Walking Through a Minibinder Design Against the Kinase RsbW

The target is RsbW, a serine/threonine-protein kinase from Desulfovibrionaceae; the chain shown may be one domain of it. Its best-known relatives, in Bacillus, act as anti-sigma factors. The binder is a 77-residue minibinder built from helices. Every structure and every binding outcome below was computed, not measured, so whether any of these designs really binds is unknown.

Target sequence: MNSEFHITERFGSDLKNLSISAAMVKRCKKELSLPEEIAQKIDLAISEAVSNAIRHAEASKEDGIVLSLKLKGQNLIIRVEDNGPGFDFDNVTEPDLENHPSGGYGIFLIKQVMDKVEYKRVGIINKLTMTKNIAFGESEN

Starting design: MRLEKALERLEKKADYYEENADDEDLEEAYKYRRAYKYFNFFMKEGGSEEIRKILVWYLREFGFEDADELIEFILNF

A model of the two together, with the target as the first chain:
């Protein structure tokens, strides 16, 4: 396992750029020897976080989205930054699917798969920080 | 077996649109890939009642050919 892992990519708000985030997860899984189950949770959370950033940063089609993955001890720290108007991560309650919700349910999924989720707006930058503990043993047979 | 077949169909559809995508097909590629990831997660982890509601809503909204079978599985898991 690589104890000093840190990768960062910048990209615009185009849906095709989800392939960039997928590649980063694949690289993270390989370099950290993550079990498939943990890698799938990380992939799901990143996919939802980045797609939300892309959709909310629609007016900024240039490199306004930053995705970084950094290993700190046994915790993988994942940060998604965007320069959009932001969205309501702090007060997500049970999804109201009966009234045609157009978003917000990805937040529930992220919270289900990550160990810690923090959202902060600093100036015009939205910062979503997700933490996943990756302490794991080797795969059995 | 029917569930594994449905998951395979989602993956094949996602692959197809991603391989044949022009700008207009990117939304379809995204929808199929997301459906595959959500259902694959549910197959392995299950989920809270909220996760089940989200998956059922998504399956109904997108109109997958196998939606009724997948919804029945999720509701009974």
């Amino acid at each position: 396992m690589n104890s000093e892992f840190h990768i960062t990519e910048r990209f615009g708000s185009d849906l095709k750029n989800l392939s960039i985030s997928a590649a980063m997860v694949k690289r993270c899984k390989k370099e950290l020897s993550l079990p498939e189950e943990i890698a799938q949770k990380i992939d799901l959370a990143i996919s939802e976080a980045v797609s939300n950033a892309i959709r909310h940063a629609e007016a900024s089609k240039e490199d306004g989205i930053v995705l970084s993955l950094k290993l700190k001890g046994q915790n993988l720290i994942i940060r998604v930054e965007d320069n959009g108007p932001g969205f309501d991560f702090d007060n997500v309650t049970e999804p109201d699917l009966e009234n045609h919700p157009s978003g917000g349910y990805g937040i529930f999924l992220i919270k289900q798969v990550m160990d810690k989720v923090e959202y902060k707006r600093v100036g015009i930058i939205n910062k979503l920080t997700m933490t996943k503990n990756i302490a794991f043993g080797e795969s059995e047979n | 077996m029917r569930l594994e077949k449905a998951l395979e169909r989602l993956e094949k559809k996602a692959d197809y649109y991603e391989e044949n995508a022009d700008d207009e097909d990117l939304e379809e590629a995204y929808k199929y890939r997301r459906a595959y990831k959500y259902f694959n997660f549910f197959m392995k982890e299950g989920g809270s009642e909220e996760i089940r509601k989200i998956l059922v809503w998504y399956l109904r909204e997108f109109g997958f050919e196998d939606a009724d079978e997948l919804i029945e599985f999720i509701l009974n898991f």

The site on the target is made of helices and a loop. One helical stretch offers L15, K16 and L18; another runs from Q40 to R55 and carries D43, L44, S47, E48 and S51. A third holds Y105, F108, L109, Q112 and V113, and the loop before it includes L97, H100 and P101. The surface therefore mixes greasy patches with charges of both signs. The starting binder met it mainly with helix 2 (around residues 26 to 41) and helix 3 (around residues 50 to 57). Each variant below was made from the incumbent, the best design so far, and compared with it.

1. Probably, the substitutions Y30M and Y38K together left the binder binding the target less tightly, so the starting design remained the incumbent. Both residues sit on the binder's helix 2. Y30 had lain against the target's L15, L18, S51 and R55, while Y38 had covered L44, E48 and L109 and hydrogen-bonded to E48. Neither new side chain could be placed dependably. One plausible reason is that K38 brought a charge to a spot lined by two leucines, but the pair was not separated.

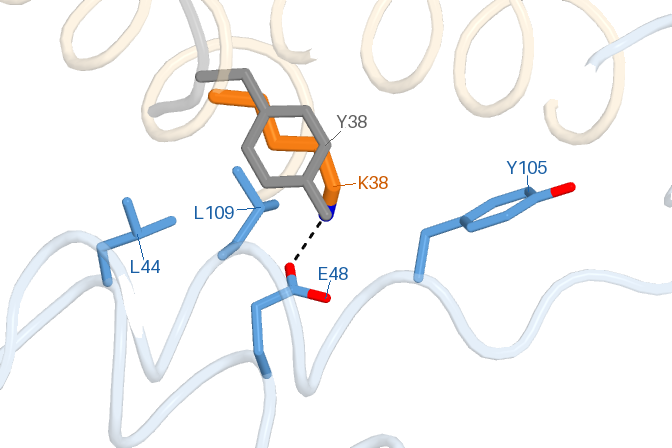
Close-up of Y38K, with the old side chain in gray, the new one in orange and target residues L44, E48, Y105 and L109 in blue. The close-ups each come from a single predicted structure, whose polar contacts are dashed; the description keeps to bonds found in a majority of the models.

2. Judged against the incumbent, Y38F was predicted to confer essentially no change in binding to the target, and it was not carried forward. The phenylalanine kept the tyrosine's packing on the target's L44, E48 and L109 but, having no hydroxyl, gave up the hydrogen bond to E48. The inference is that this hydrogen bond contributed little here, since losing it carried no visible predicted cost.

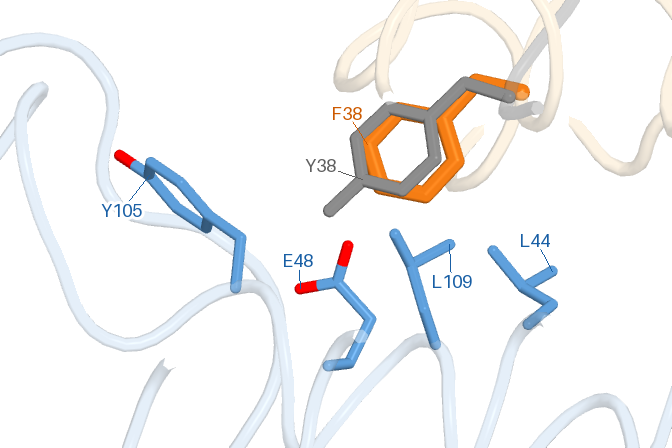
Close-up of Y38F near target residues L44, E48, Y105 and L109.

3. With E45K, the binder appeared, by prediction, to bind the target about as tightly as before, and the incumbent stayed. Binder residue 45 is in the loop after helix 2. The glutamate had made a salt bridge with the target's K41 while sitting near the target's E37, a like charge. The lysine reversed this: it paired with E37 and sat near K41. Neighboring K44 also lost its contact and hydrogen bond with the target's Q40. Exchanging one opposite-charge pair for another may explain the near balance.

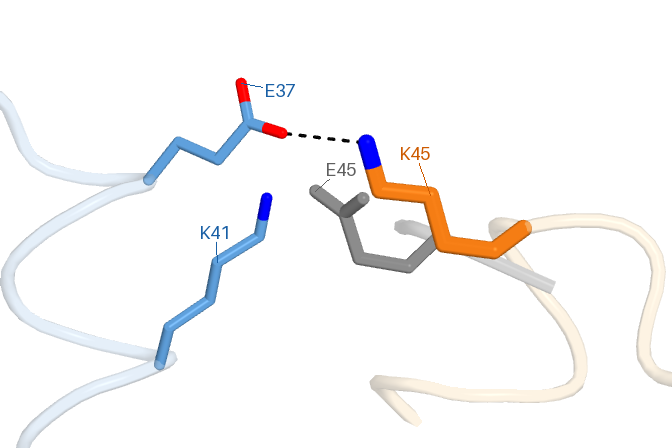
Close-up of E45K beside target residues E37 and K41.

4. With Y38G and E50K, the binder was expected to bind less tightly, and neither substitution was kept. Y38 had its packing and hydrogen bond on helix 2; E50, on helix 3, had sat near the target's E94, another acid. Neither replacement had a dependable modelled position. Glycine has no side chain with which to cover L44 and L109, which may account for part of the loss. What E50K did by itself could not be read from this variant.

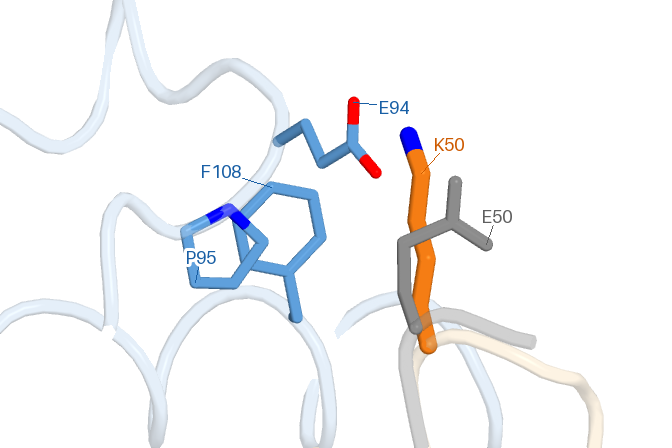
Close-up of E50K, the variant laid onto the earlier design's pose, with target residues E94, P95 and F108.

5. If the binder was edited by E27G and R34D, it was predicted to bind the target less strongly, so the incumbent again stood. Both positions are on helix 2, and both had made salt bridges: E27 with the target's R55, R34 with the target's E48. E27 had also packed on L15. The model could not settle either new residue. Glycine cannot carry a charge to R55, and aspartate would bring a negative charge toward E48, so losing both pairings is a reasonable explanation. Their separate shares are unknown.

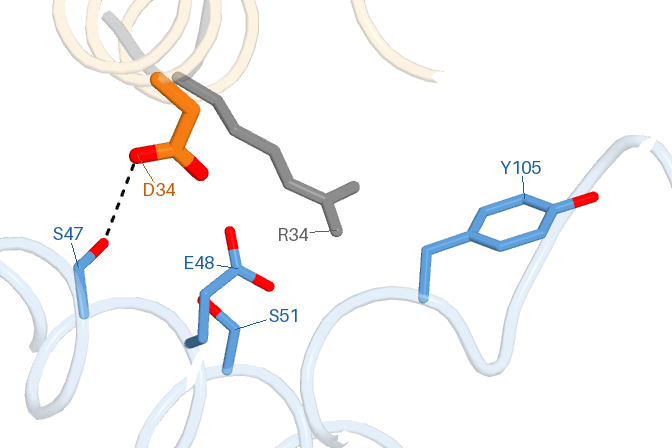
Close-up of R34D, with target residues S47, E48, S51 and Y105.

6. Probably, I51L left the binder binding the target about as tightly, and it was not adopted. I51, on helix 3, had packed on the target's L109 and Q112. The leucine's position was uncertain in the model, so the contacts do not show how it might have made up for the isoleucine. The two side chains are similar in size and equally nonpolar, which fits the small effect.

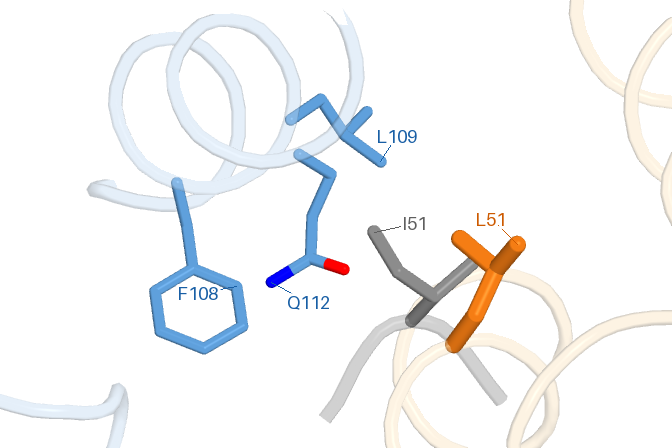
Close-up of I51L and target residues F108, L109 and Q112.

7. Judged against the incumbent, K37H and I54T together were predicted to confer diminished binding to the target; both were dropped. K37, on helix 2, had formed a salt bridge with the target's D43. I54, on helix 3, had packed on P95 and F108. Neither replacement was placed with confidence. Histidine is less reliably charged than lysine, and threonine is more polar than isoleucine, so either change could have hurt. This variant cannot say which did.

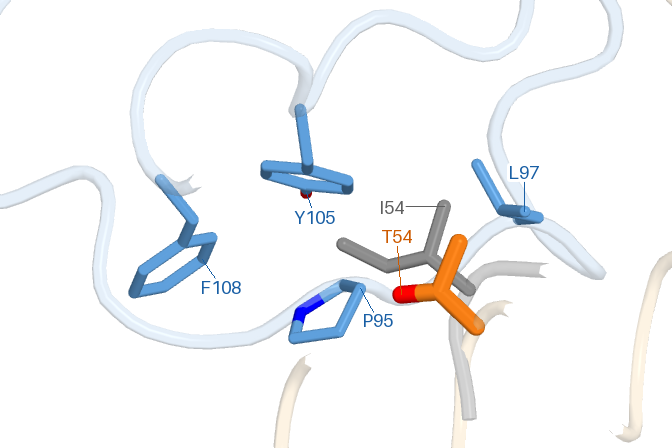
Close-up of I54T, with target residues P95, L97, Y105 and F108.

8. With I51M and W57I, the binder appeared, by prediction, to bind the target about as tightly, and the incumbent was unchanged. M51 kept the contacts with the target's L109 and Q112. On helix 3, W57 had packed on L97 and Y105; I57 instead touched P95, H100 and Y105. Binder R60 gained a hydrogen bond to the backbone of L97, while K44 lost its packing on Q40. These gains and losses may roughly have offset one another.

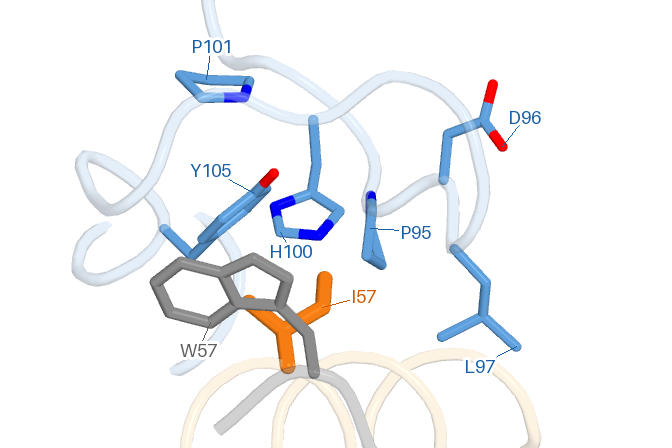
Close-up of W57I among target residues P95, D96, L97, H100, P101 and Y105.

9. With L26M and W57L, the binder was expected to bind more tightly, and this variant became the new incumbent, carrying both substitutions forward. At the start of helix 2, L26 had touched only the target's K16; M26 reached L15 as well. L57 packed on P95, L97, H100 and Y105, a wider set than the tryptophan had. Elsewhere, D23 gained a salt bridge with K16, E50 packed on Q112 and Y58 packed on Y105, while E27 lost its packing on L15 and K44 its hydrogen bond to Q40. Broader nonpolar contact is a likely contributor, but the two substitutions were not tested apart.

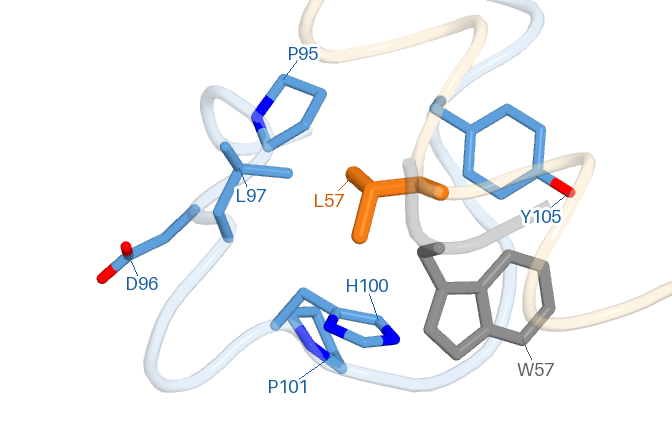
Close-up of W57L, with target residues P95, D96, L97, H100, P101 and Y105.

10. If the new incumbent was edited by I54V and L57K, it was predicted to bind the target less strongly, and it was left as it was. V54 kept the isoleucine's contacts with the target's Y105, F108 and L109. K57, however, kept only Y105, losing P95, L97 and H100. Around them, N40 gained a hydrogen bond to Q40 and F41 exchanged K41 for L109, while E50 lost Q112 and K53 lost L97. The lysine gave up nonpolar contact without gaining a polar partner, which may be the reason.

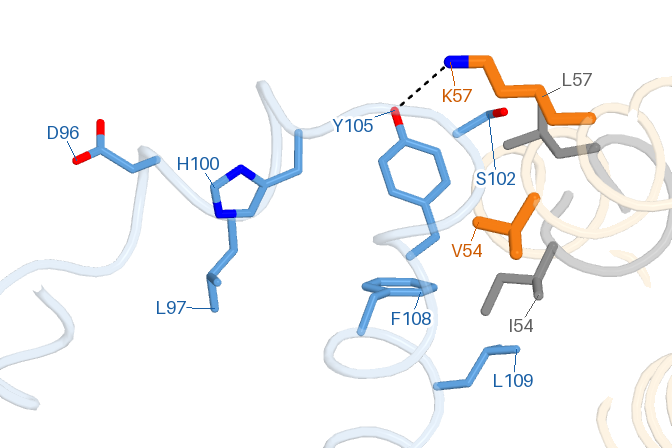
Close-up of L57K and I54V, with target residues D96, L97, H100, S102, Y105, F108 and L109.

11. Probably, M26Q left the binder binding the target about as tightly, and M26 was retained. The glutamine still packed on the target's K16 but no longer on L15, and the nearby salt bridge between binder D23 and K16 disappeared. Those losses would suggest a weaker design, yet none was predicted; the contacts do not explain why.

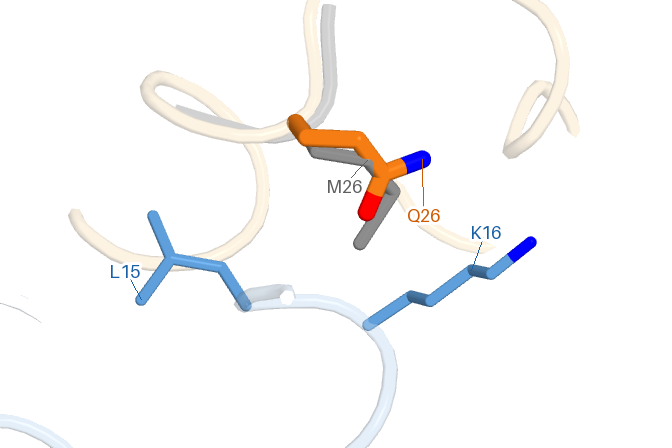
Close-up of M26Q next to target residues L15 and K16.

12. Judged against the incumbent, Y38F and L57G together were predicted to confer diminished binding to the target, and neither was kept. F38 still packed on the target's L44 and L109. G57 made only a marginal contact with Y105, where the leucine had also met P95, L97 and H100. V56 lost L97, Y58 lost Y105, and R60 lost its hydrogen bond to the backbone of L97; R34 gained packing on E48. Y38F had been neutral in the starting design, so the missing side chain at 57 is the likelier cause, though this background was different.

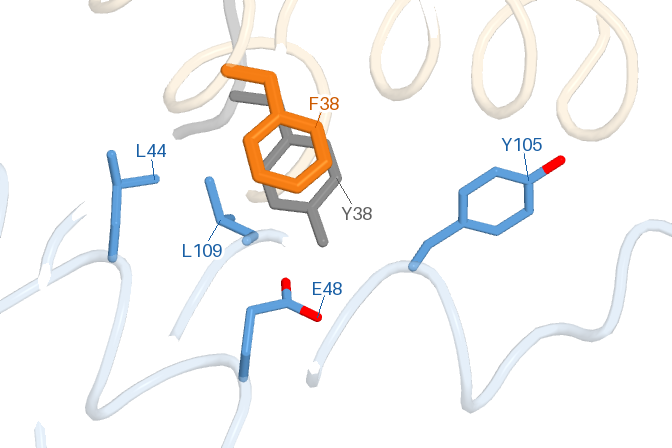
Close-up of Y38F, with target residues L44, E48, Y105 and L109.

13. With K37A, the binder appeared, by prediction, to bind the target less tightly, so K37 stayed. The lysine had packed on the target's D43 and formed a salt bridge with it. The alanine's placement was not dependable, but its short, uncharged side chain cannot replace that salt bridge. Because this was a single substitution, the predicted loss belongs to position 37 alone.

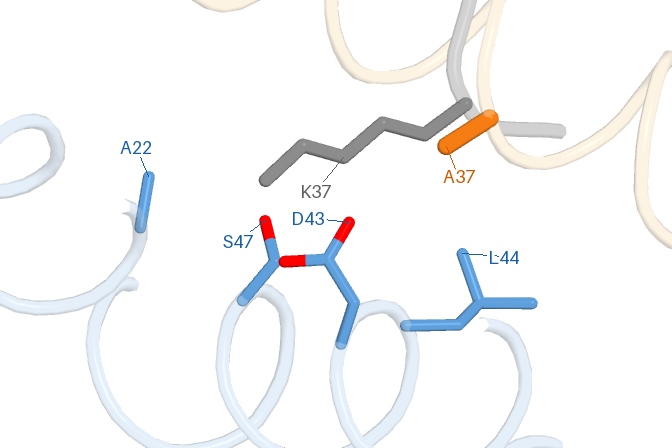
Close-up of K37A, the variant laid onto the earlier design's pose, with target residues A22, D43, L44 and S47.

14. With I54V, the binder was expected to bind about as tightly, and the incumbent kept its isoleucine. V54 still packed on the target's Y105 and F108, exchanging L109 for P95. Valine is only slightly smaller and just as nonpolar, which fits the small effect. The result also sheds light on the earlier pairing of I54V with L57K, made from this same incumbent: there, L57K was the more likely source of the loss.

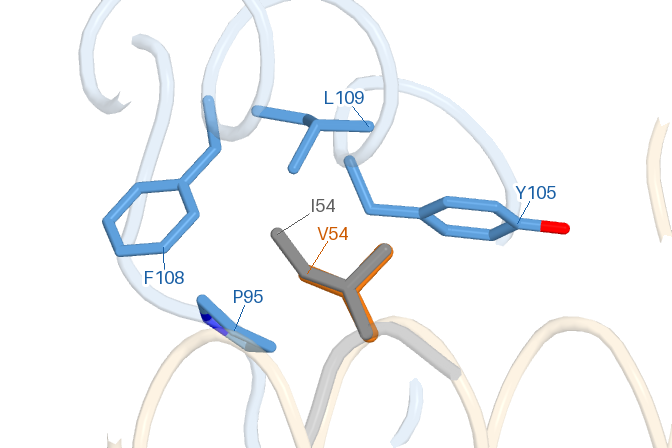
Close-up of I54V against target residues P95, Y105, F108 and L109.

15. If the binder was edited by F41V and L57K, it was predicted to bind the target more strongly, and the variant carrying both became the incumbent. On helix 2, V41 packed on the target's Q40, K41 and L44, where F41 had touched K41, L44 and V113. K57 now hydrogen-bonded to the backbone of L97 and packed on L97 and P101. E27 regained L15 and K37 gained contact and a hydrogen bond with S47, while M26 lost L15, E50 lost Q112 and E45 moved away from E37. K57's hydrogen bond, absent when L57K was paired with I54V, may have helped. F41V was not tested alone, so its share is open.

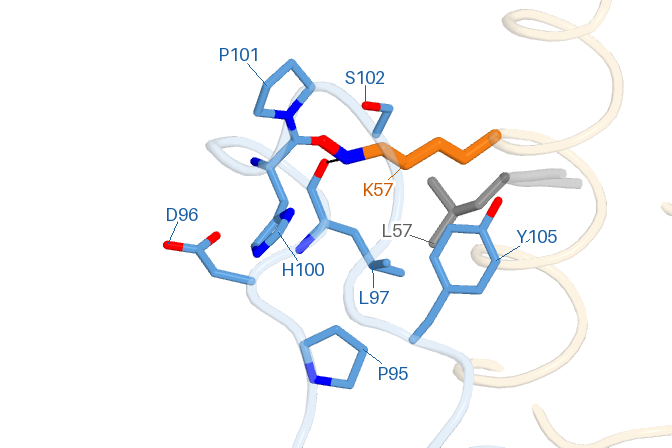
Close-up of L57K, with target residues P95, D96, L97, H100, P101, S102 and Y105.

16. Probably, E50K left the binder binding the target about as tightly, and E50 remained. The glutamate had packed on the target's F108 while close to E94, a like charge. The lysine packed on P95 and F108, and I54 lost its contact with P95. The substitution removed the like-charge approach but formed no salt bridge with E94, which may be why so little changed.

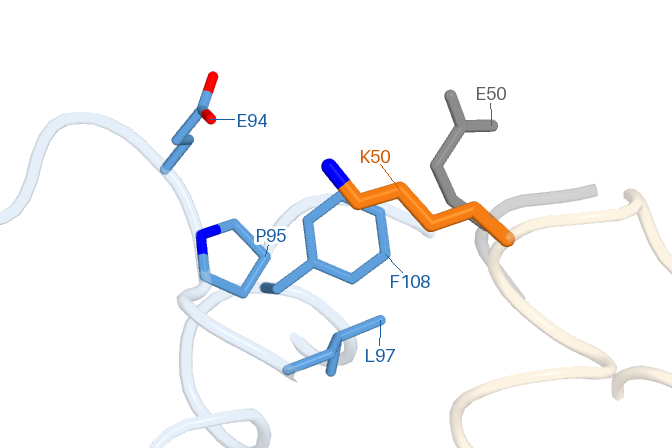
Close-up of E50K, with target residues E94, P95, L97 and F108.

17. Judged against the incumbent, Y38I was predicted to confer improved binding to the target, and it was carried forward. Y38 had packed on the target's L44, E48, Y105 and L109 and hydrogen-bonded to E48; I38 packed only on L109. K37 also lost its packing on D43 and its contact and hydrogen bond with S47. The contact changes all run against the prediction and do not explain it. At most, a purely nonpolar side chain may suit the neighborhood of L109.

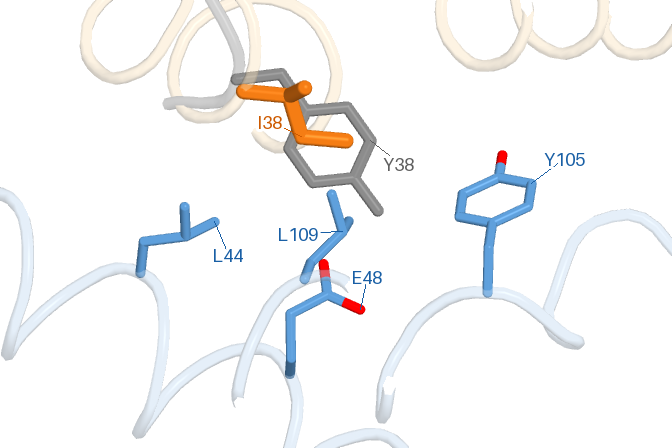
Close-up of Y38I near target residues L44, E48, Y105 and L109.

18. With I54V and A67L, the binder appeared, by prediction, to bind the target far less tightly, and both were rejected. V54 kept only the target's L97, where I54 had also packed on Y105 and F108. Position 67, on helix 4, had no steady target contact before or after, and K37 regained packing on D43. The lost contact at 54 may have contributed, but the large size of the drop is not explained by the contacts, and the effect of A67L was not isolated.

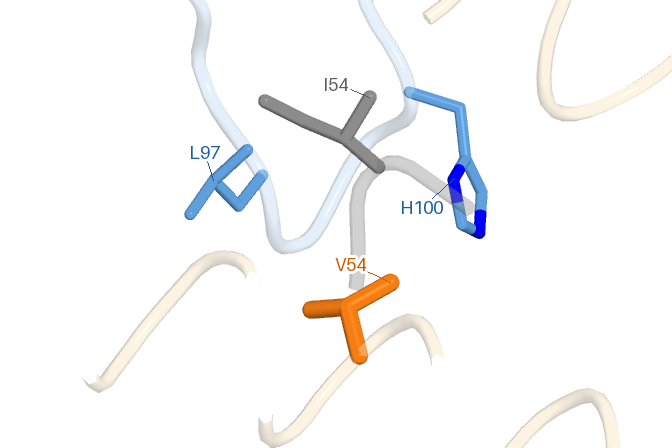
Close-up of I54V, the old binder laid onto the new pose, with target residues L97 and H100.

19. With S48N and I54V, the binder was expected to bind less tightly, and the incumbent stood. Position 48, in the loop between helices 2 and 3, had no steady target contact with either residue. V54 kept the target's Y105 and F108 but lost L97; E27 lost L15, and K37 gained packing on D43. Reduced nonpolar contact around helix 3 is a possible reason, though the two substitutions cannot be separated.

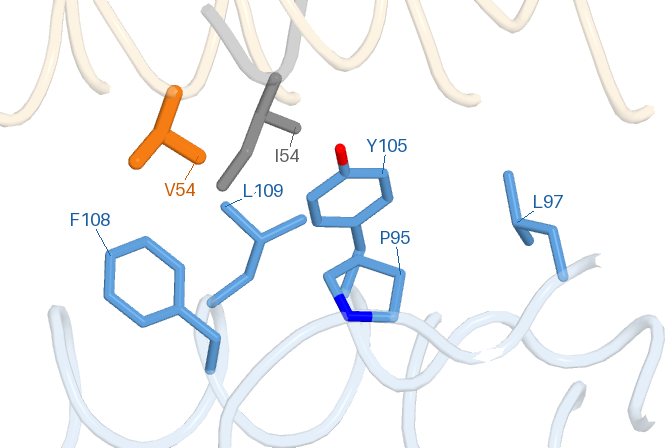
Close-up of I54V, with target residues P95, L97, Y105, F108 and L109.

The best design overall was therefore the Y38I variant. It differed from the starting design by L26M, Y38I, F41V and W57K, and was predicted to bind far more strongly than that design.

Final design: MRLEKALERLEKKADYYEENADDEDMEEAYKYRRAYKIFNVFMKEGGSEEIRKILVKYLREFGFEDADELIEFILNF

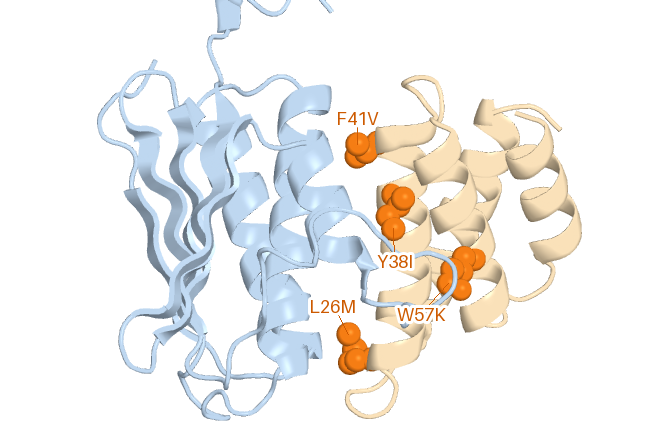
The whole final complex, with the target in pale blue, the binder in pale orange and the side chains that differ from the start as orange spheres.

What does this target want from a binder? The predictions favor a helix 2 that matches the target's charges while covering its greasy patches. The clearest single requirement is a lysine at 37, facing the target's D43: alanine there was predicted to cost binding. R34 opposite E48 and E27 opposite R55 look worth keeping, although they were only replaced together. Y30 packs on L15, L18 and S51 in the final model and also deserves caution, since its one replacement came with a second change.

At 38, the predictions favor a nonpolar side chain near L109. Isoleucine did best, phenylalanine alone matched tyrosine, and the lysine and glycine variants fared worse in company with other changes. The hydrogen bond to E48 seems dispensable.

On helix 3, position 54 should stay nonpolar to face L97, Y105 and F108. Isoleucine is the safer choice: valine was neutral alone but appeared in several weaker pairs. Position 57 depends on its surroundings. Leucine served well by packing, and lysine served well when it reached the backbone of L97; glycine, which offers neither, is best avoided.

Other positions look forgiving. Methionine or glutamine at 26, either charge at 45 or 50, and leucine at 51 were predicted to be about equal to what they replaced. Valine at 41 belongs to the best design, but its own contribution is unproven. Finally, residues that never touch the target, such as 48 and 67, should not be assumed free to change, because both variants that altered them were predicted to be weaker.